A tryptophan sits near the end of a leucine-rich helix, with arginines and a lysine close by. This mix of oily and positively charged surface is our site on the UPF0102 protein EG19_11635, from Acidobacteriota.

Here is the target: MKAKALPSSSHKGRHLRLARWGETLALLWLWLKGYRLEARNWRCTLGELDLVMRRRELLVFVEVKTRTSRQVGLPEEAVSLGKQAQLARVAKAYLSQRRGPLPPCRFDVVAVELSGFFPRLRHHRGAFVMKT

And here is the nanobody we start from: EVQLVESGGGLVQPGGSLRLSCTTSTSLSRLAVVGWYRQAPGKQRELVASILFSGNIYYADSMKGRFTISRDNARNTVFLEMNNLTTEDTAVYYCNAIRVLGPDRIYSYWGQGTQVTVSS

Predicted structure:
Amino acid sequence: MKAKALPSSSHKGRHLRLARWGETLALLWLWLKGYRLEARNWRCTLGELDLVMRRRELLVFVEVKTRTSRQVGLPEEAVSLGKQAQLARVAKAYLSQRRGPLPPCRFDVVAVELSGFFPRLRHHRGAFVMKT
Amino acid sequence: EVQLVESGGGLVQPGGSLRLSCTTSTSLSRLAVVGWYRQAPGKQRELVASILFSGNIYYADSMKGRFTISRDNARNTVFLEMNNLTTEDTAVYYCNAIRVLGPDRIYSYWGQGTQVTVSS
């Protein structure tokens, strides 16, 4: 269900554009590092996966977190336990549609900061685990 | 559309060197990432080295110290210098370029590949 739980301000369009650019920057950075894209914004009834990337035999589910301000002391890169559980369920749905043996999997977070003249990116490999 | 043409492959003895070239049909400044990949028979295509439009470079771990990626913006060409080659480097080498025209408009282009054969 796509609820239009939108911000009431005129900045909604800008916020969405920045989030999409954040995902694109993360994708390009991972591509630079040898990851290959399998899926972007993959959706099912359980939720959405931002990026599904592959590096050799490893399948990596990447959550992209974009911010427009630099806030000291806030761990914006953290993924809540509730979100981790949701992402695990969506990842299992993604895996169920694939053919062949299940690859080793990993969940990563890429934080994208768009507050300065240049984007800043951080890559947290294995940010949480999915129980098999 | 972006066209990529690789050249410089060939037969070389172990310990030898080759320089591959990838010439692009557009300015390198319009390409977000240019990279070299290789595919040996029966293996998956793997990254060798890549260069971002800003000049930032990445090398796959297995290639470190032997391979150098570089570019000549005036000639729209990205190079891969390969030194101390071994038979395990035998593969088809492909150039890949990524162009970004918007957050949802990302295009990937591949060259035809150039064969590198290392044998005694």

Numbering runs sequentially along each chain, with no antibody scheme. All structures are computed, and every effect comes from a prediction model's score for the interface, not from measurement. Each variant is compared with the baseline, the best design so far.

## Variant 1: V100L

We begin in the binder's CDR3, where Val100 rests against the target's Trp21 and Leu28. Lengthening it to leucine is predicted to impair binding. No reliable pose emerges; perhaps leucine's shape suits this spot poorly.

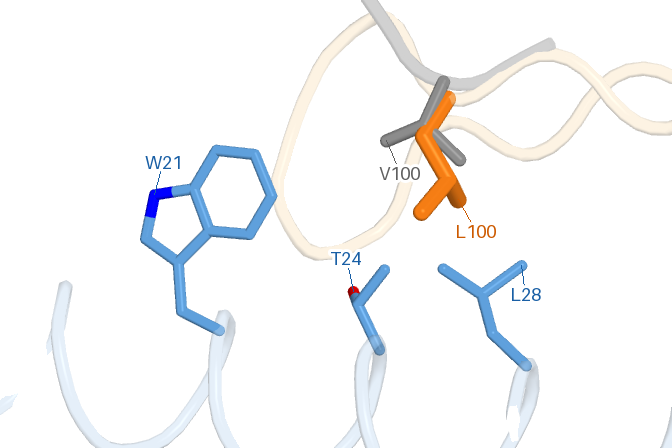
V100L laid onto the baseline pose, with the old side chain gray, the new one orange, and target Trp21, Thr24 and Leu28 blue. Here and below, any dashes link polar atoms that lie close in one sampled model; a bond that most other predictions lack is treated as absent in the text.

## Variant 2: S50Y

Ser50, in CDR2, touches the target's Leu32 and hydrogen-bonds to its backbone. With tyrosine here, predicted affinity decreases. The complex cannot be placed with confidence, and the ring may be too bulky for such a close approach.

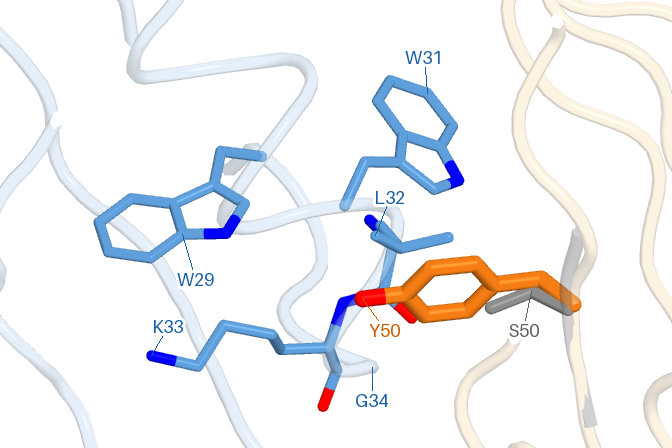
S50Y laid onto the baseline pose, near target Trp31, Leu32 and Lys33.

## Variant 3: F53W

Phe53, also in CDR2, has no consistent contact with the target. Tryptophan in its place is superior by the score. It finds no stable partner either, so the contacts leave the gain unexplained. F53W enters the baseline.

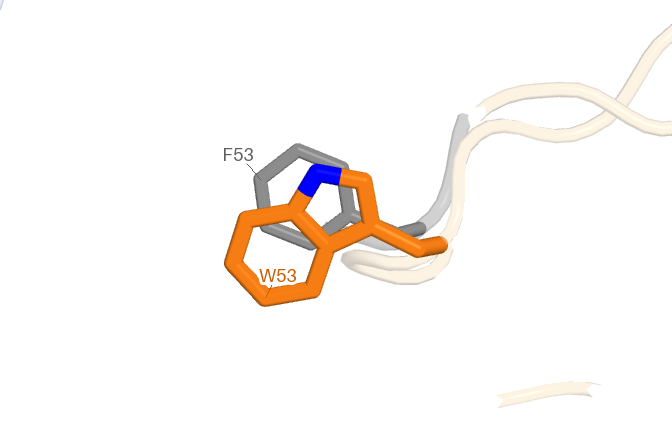
F53W, with no target residue close enough to draw.

## Variant 4: Y58A

CDR2's Tyr58 lies against the target's Leu32 and Lys33 and hydrogen-bonds to Arg55. Trimming it to alanine is expected to reduce affinity sharply. The pose becomes uncertain. Ring and hydroxyl go together, so this variant alone cannot say which matters.

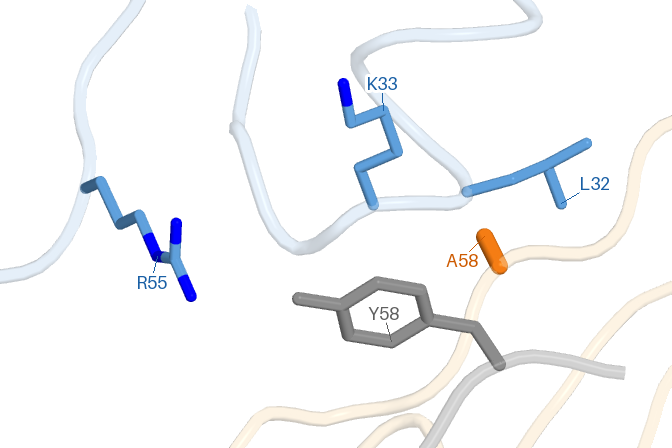
Y58A, with target Leu32, Lys33 and Arg55.

## Variant 5: V100L

Now the binder carries Trp53, and leucine again replaces the valine that meets target Trp21 and Leu28. This is computed to be strongly unfavorable. Once more there is no dependable pose, suggesting a local misfit that persists in both backgrounds.

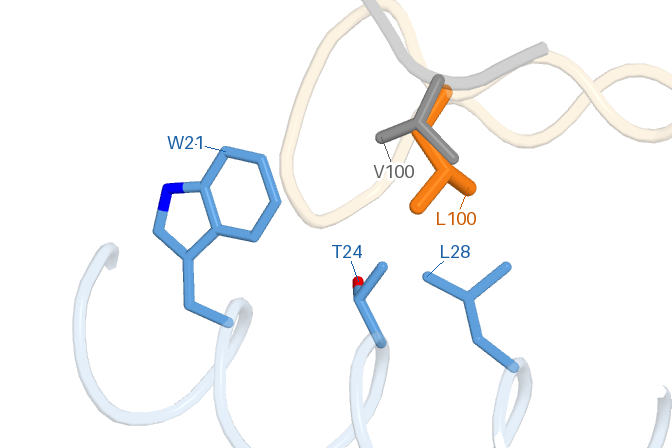
V100L laid onto the baseline pose, beside target Trp21, Thr24 and Leu28.

## Variant 6: G102F

Gly102, in CDR3, only grazes the target's Trp21. Phenylalanine here is far inferior by the score and leaves the binding mode unresolved. The loop may need glycine's flexibility, or simply lack room for a ring.

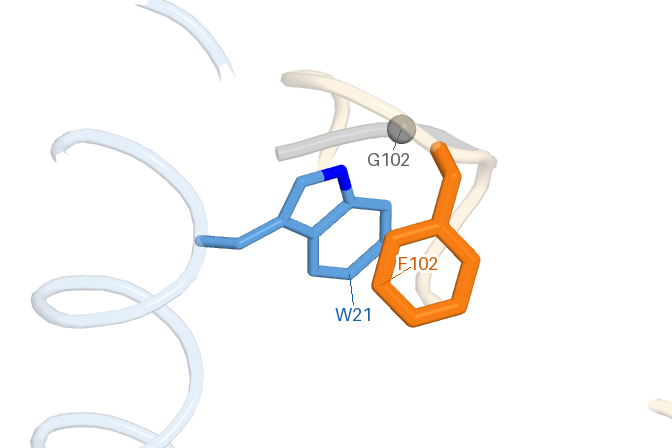
G102F laid onto the baseline pose, next to target Trp21.

## Variant 7: L52M

Back in CDR2, Leu52 makes only slight contact with the target's Leu32 in this baseline. Methionine is predicted to improve binding. It settles against both Leu28 and Leu32, although the salt bridge from binder Glu46 to target Arg56 disappears. A longer, flexible chain probably reaches the oily helix face better. We keep L52M.

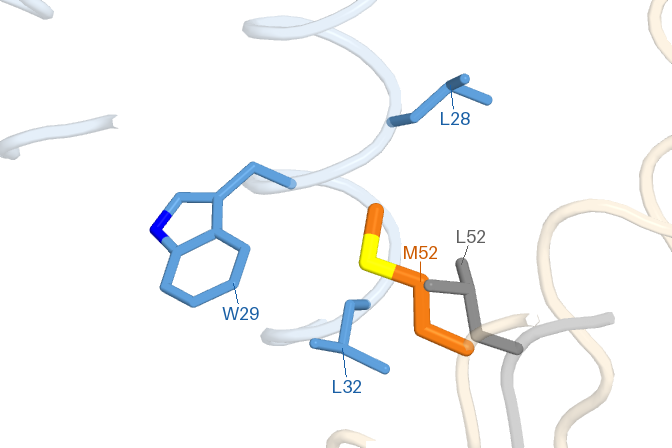
L52M, with target Leu28, Trp29 and Leu32.

## Variant 8: S108D

Ser108, in CDR3, just brushes the target's Trp31. When it becomes aspartate, predicted affinity increases. Asp108 forms a salt bridge with target Arg36, and binder Glu46 regains its bridge to Arg56. Matching an acid to this basic edge of the site is the likely benefit, and S108D joins the baseline.

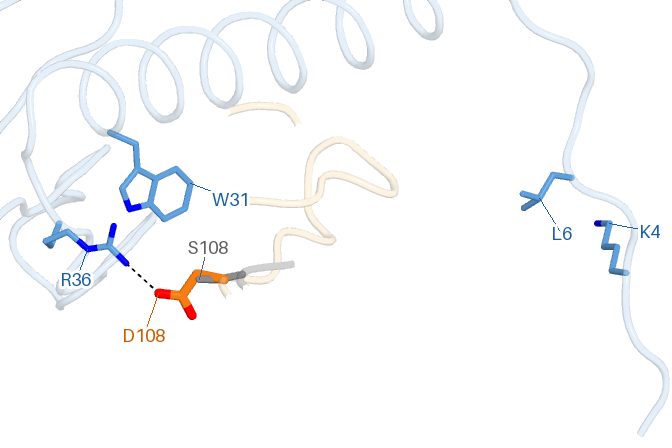
S108D, with target Lys4, Leu6, Trp31 and Arg36.

## Variant 9: P103R

CDR3's Pro103 sits against the target's Arg20 and Trp21, while its backbone hydrogen-bonds to Thr24 and Arg40. Arginine here is computed to be unfavorable. All those contacts survive, so they do not explain the drop. Lost loop rigidity, or a positive charge among target arginines, could be responsible.

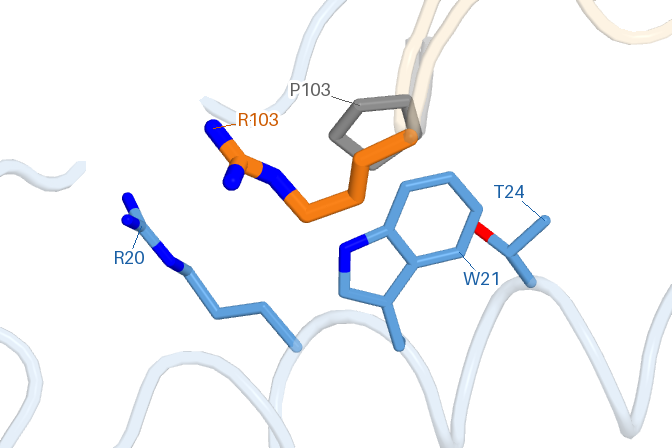
P103R, with target Arg20, Trp21 and Thr24.

## Variant 10: D104A

Next door, Asp104 forms salt bridges with the target's Arg20 and Arg40. Changing it to alanine is expected to reduce affinity. Ala104 only skims those arginines and a few neighbors. Binder Ile106 and Trp110 pick up contacts with target Leu6 and Arg36, respectively, but these apparently cannot replace the charge pairing.

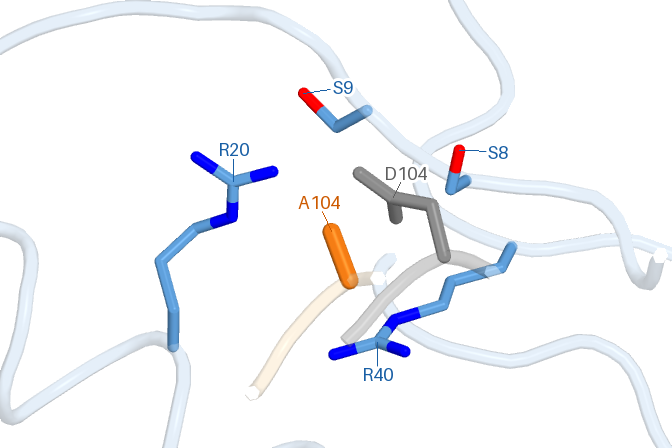
D104A, with target Ser8, Ser9, Arg20 and Arg40.

## Variant 11: Y58F

We return to Tyr58, with its ring on target Leu32 and Lys33 and its hydrogen bond to Arg55. Phenylalanine leaves predicted affinity essentially unchanged. The packing stays while the hydrogen bond goes. Taken with the alanine result, this suggests that the ring does most of the work. The baseline keeps tyrosine.

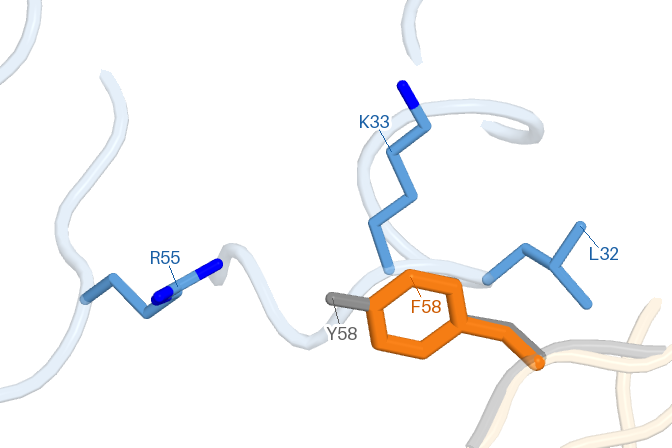
Y58F, with target Leu32, Lys33 and Arg55.

## Variant 12: S50V

This time valine replaces Ser50, the hydrogen-bond partner of the target's Leu32 backbone. The substitution is predicted to impair binding severely, and no trustworthy pose is found. Valine and tyrosine both add bulk and remove serine's closely held hydroxyl, so either size or the lost bond could account for both results.

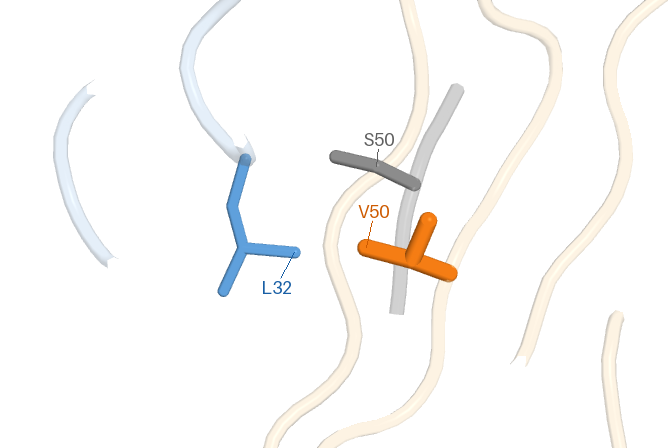
S50V, with target Leu32.

## Variant 13: I98N

Ile98, in CDR3, leans on the target's Trp31. Asparagine is about equivalent by the score. It still meets Trp31, and binder Asp108 now lies against that ring too. The position seems to tolerate a polar side chain of similar size, though isoleucine stays in the baseline.

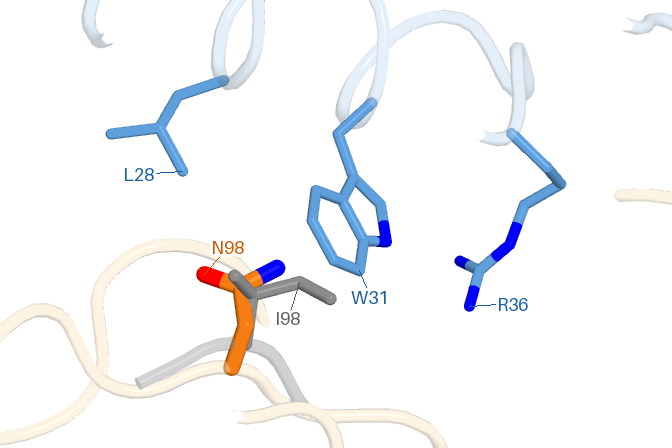
I98N, with target Leu28, Trp31 and Arg36.

## Variant 14: W53Y

By now, the binder's Trp53 lightly touches target Leu25 and Leu28. Switching to tyrosine is computed to be neutral. Tyr53 holds no lasting contact, so those glancing touches probably contribute little. We retain tryptophan.

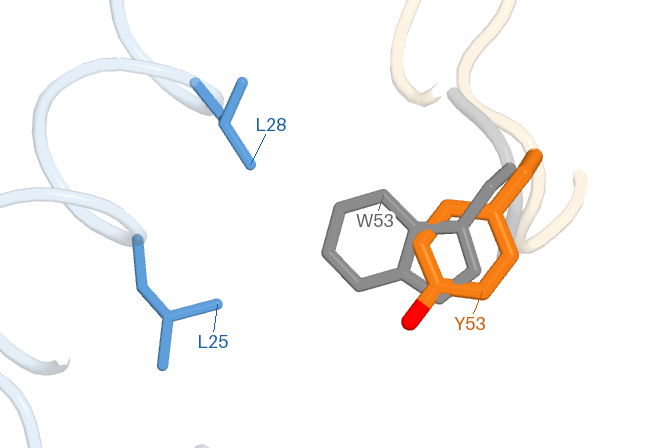
W53Y, with target Leu25 and Leu28.

## Variant 15: A32L

In CDR1, the binder's Ala32 nestles against target Leu28. With leucine here, predicted affinity decreases steeply. The model offers no convincing pose. Alanine may already fill the space, so that a larger group pushes the helix away.

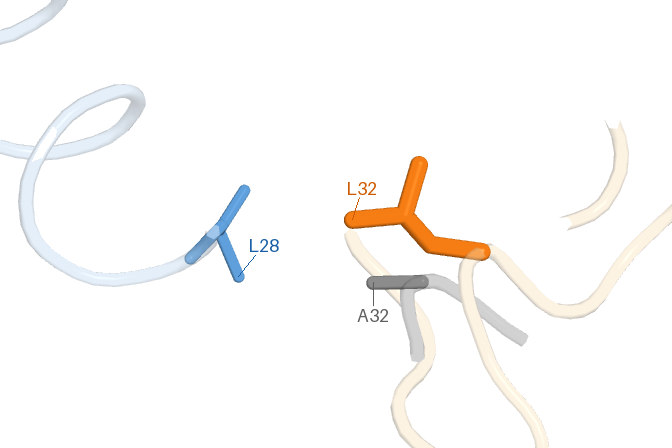
A32L, with target Leu28.

## Variant 16: V100W

Here tryptophan replaces Val100, the partner of target Trp21 and Leu28. The variant is inferior by the score. Trp100 keeps both contacts and adds Thr24, but binder Asp104 loses its salt bridge to target Arg40. The ring may shift the loop. Since leucine also fares worse, compact valine seems the better fit.

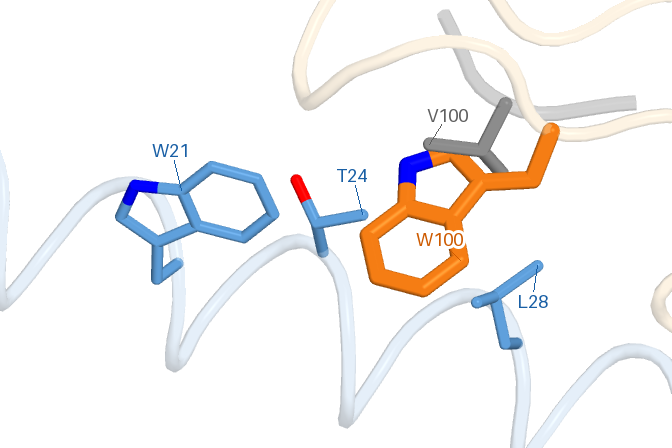
V100W, with target Trp21, Thr24 and Leu28.

## What the predictions favor

The best design overall carries L52M/F53W/S108D. It is far superior to the start by the score, though its predicted interface is only moderately confident.

Its sequence is: EVQLVESGGGLVQPGGSLRLSCTTSTSLSRLAVVGWYRQAPGKQRELVASIMWSGNIYYADSMKGRFTISRDNARNTVFLEMNNLTTEDTAVYYCNAIRVLGPDRIYDYWGQGTQVTVSS

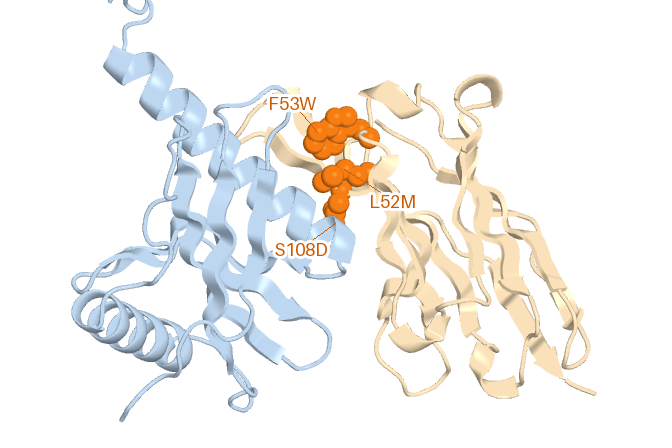
The final complex, with the target pale blue, the binder pale orange, and side chains that differ from the start as orange spheres.

So what does this target want? Along its helix, the predictions favor closely fitted side chains. Methionine at binder position 52 spans target Leu28, Trp29 and Leu32. An aromatic ring at binder position 58 covers target Leu32 and Lys33, with the hydroxyl optional. The binder's Ala32, Ser50 and Val100 are best left small, with the serine hydrogen-bonding to the target backbone.

Around that core, the predictions favor acids facing arginines: binder Asp104 with target Arg20 and Arg40, and binder Asp108 with target Arg36. Gly102 and Pro103 suit the binder's CDR3 loop. There is some latitude at binder position 98, which accepts isoleucine or asparagine, and at 53, where tryptophan and tyrosine perform alike.

The changes to avoid are extra bulk at binder positions 32, 50, 100 and 102, arginine at 103, and removal of either the ring at 58 or the charge at 104.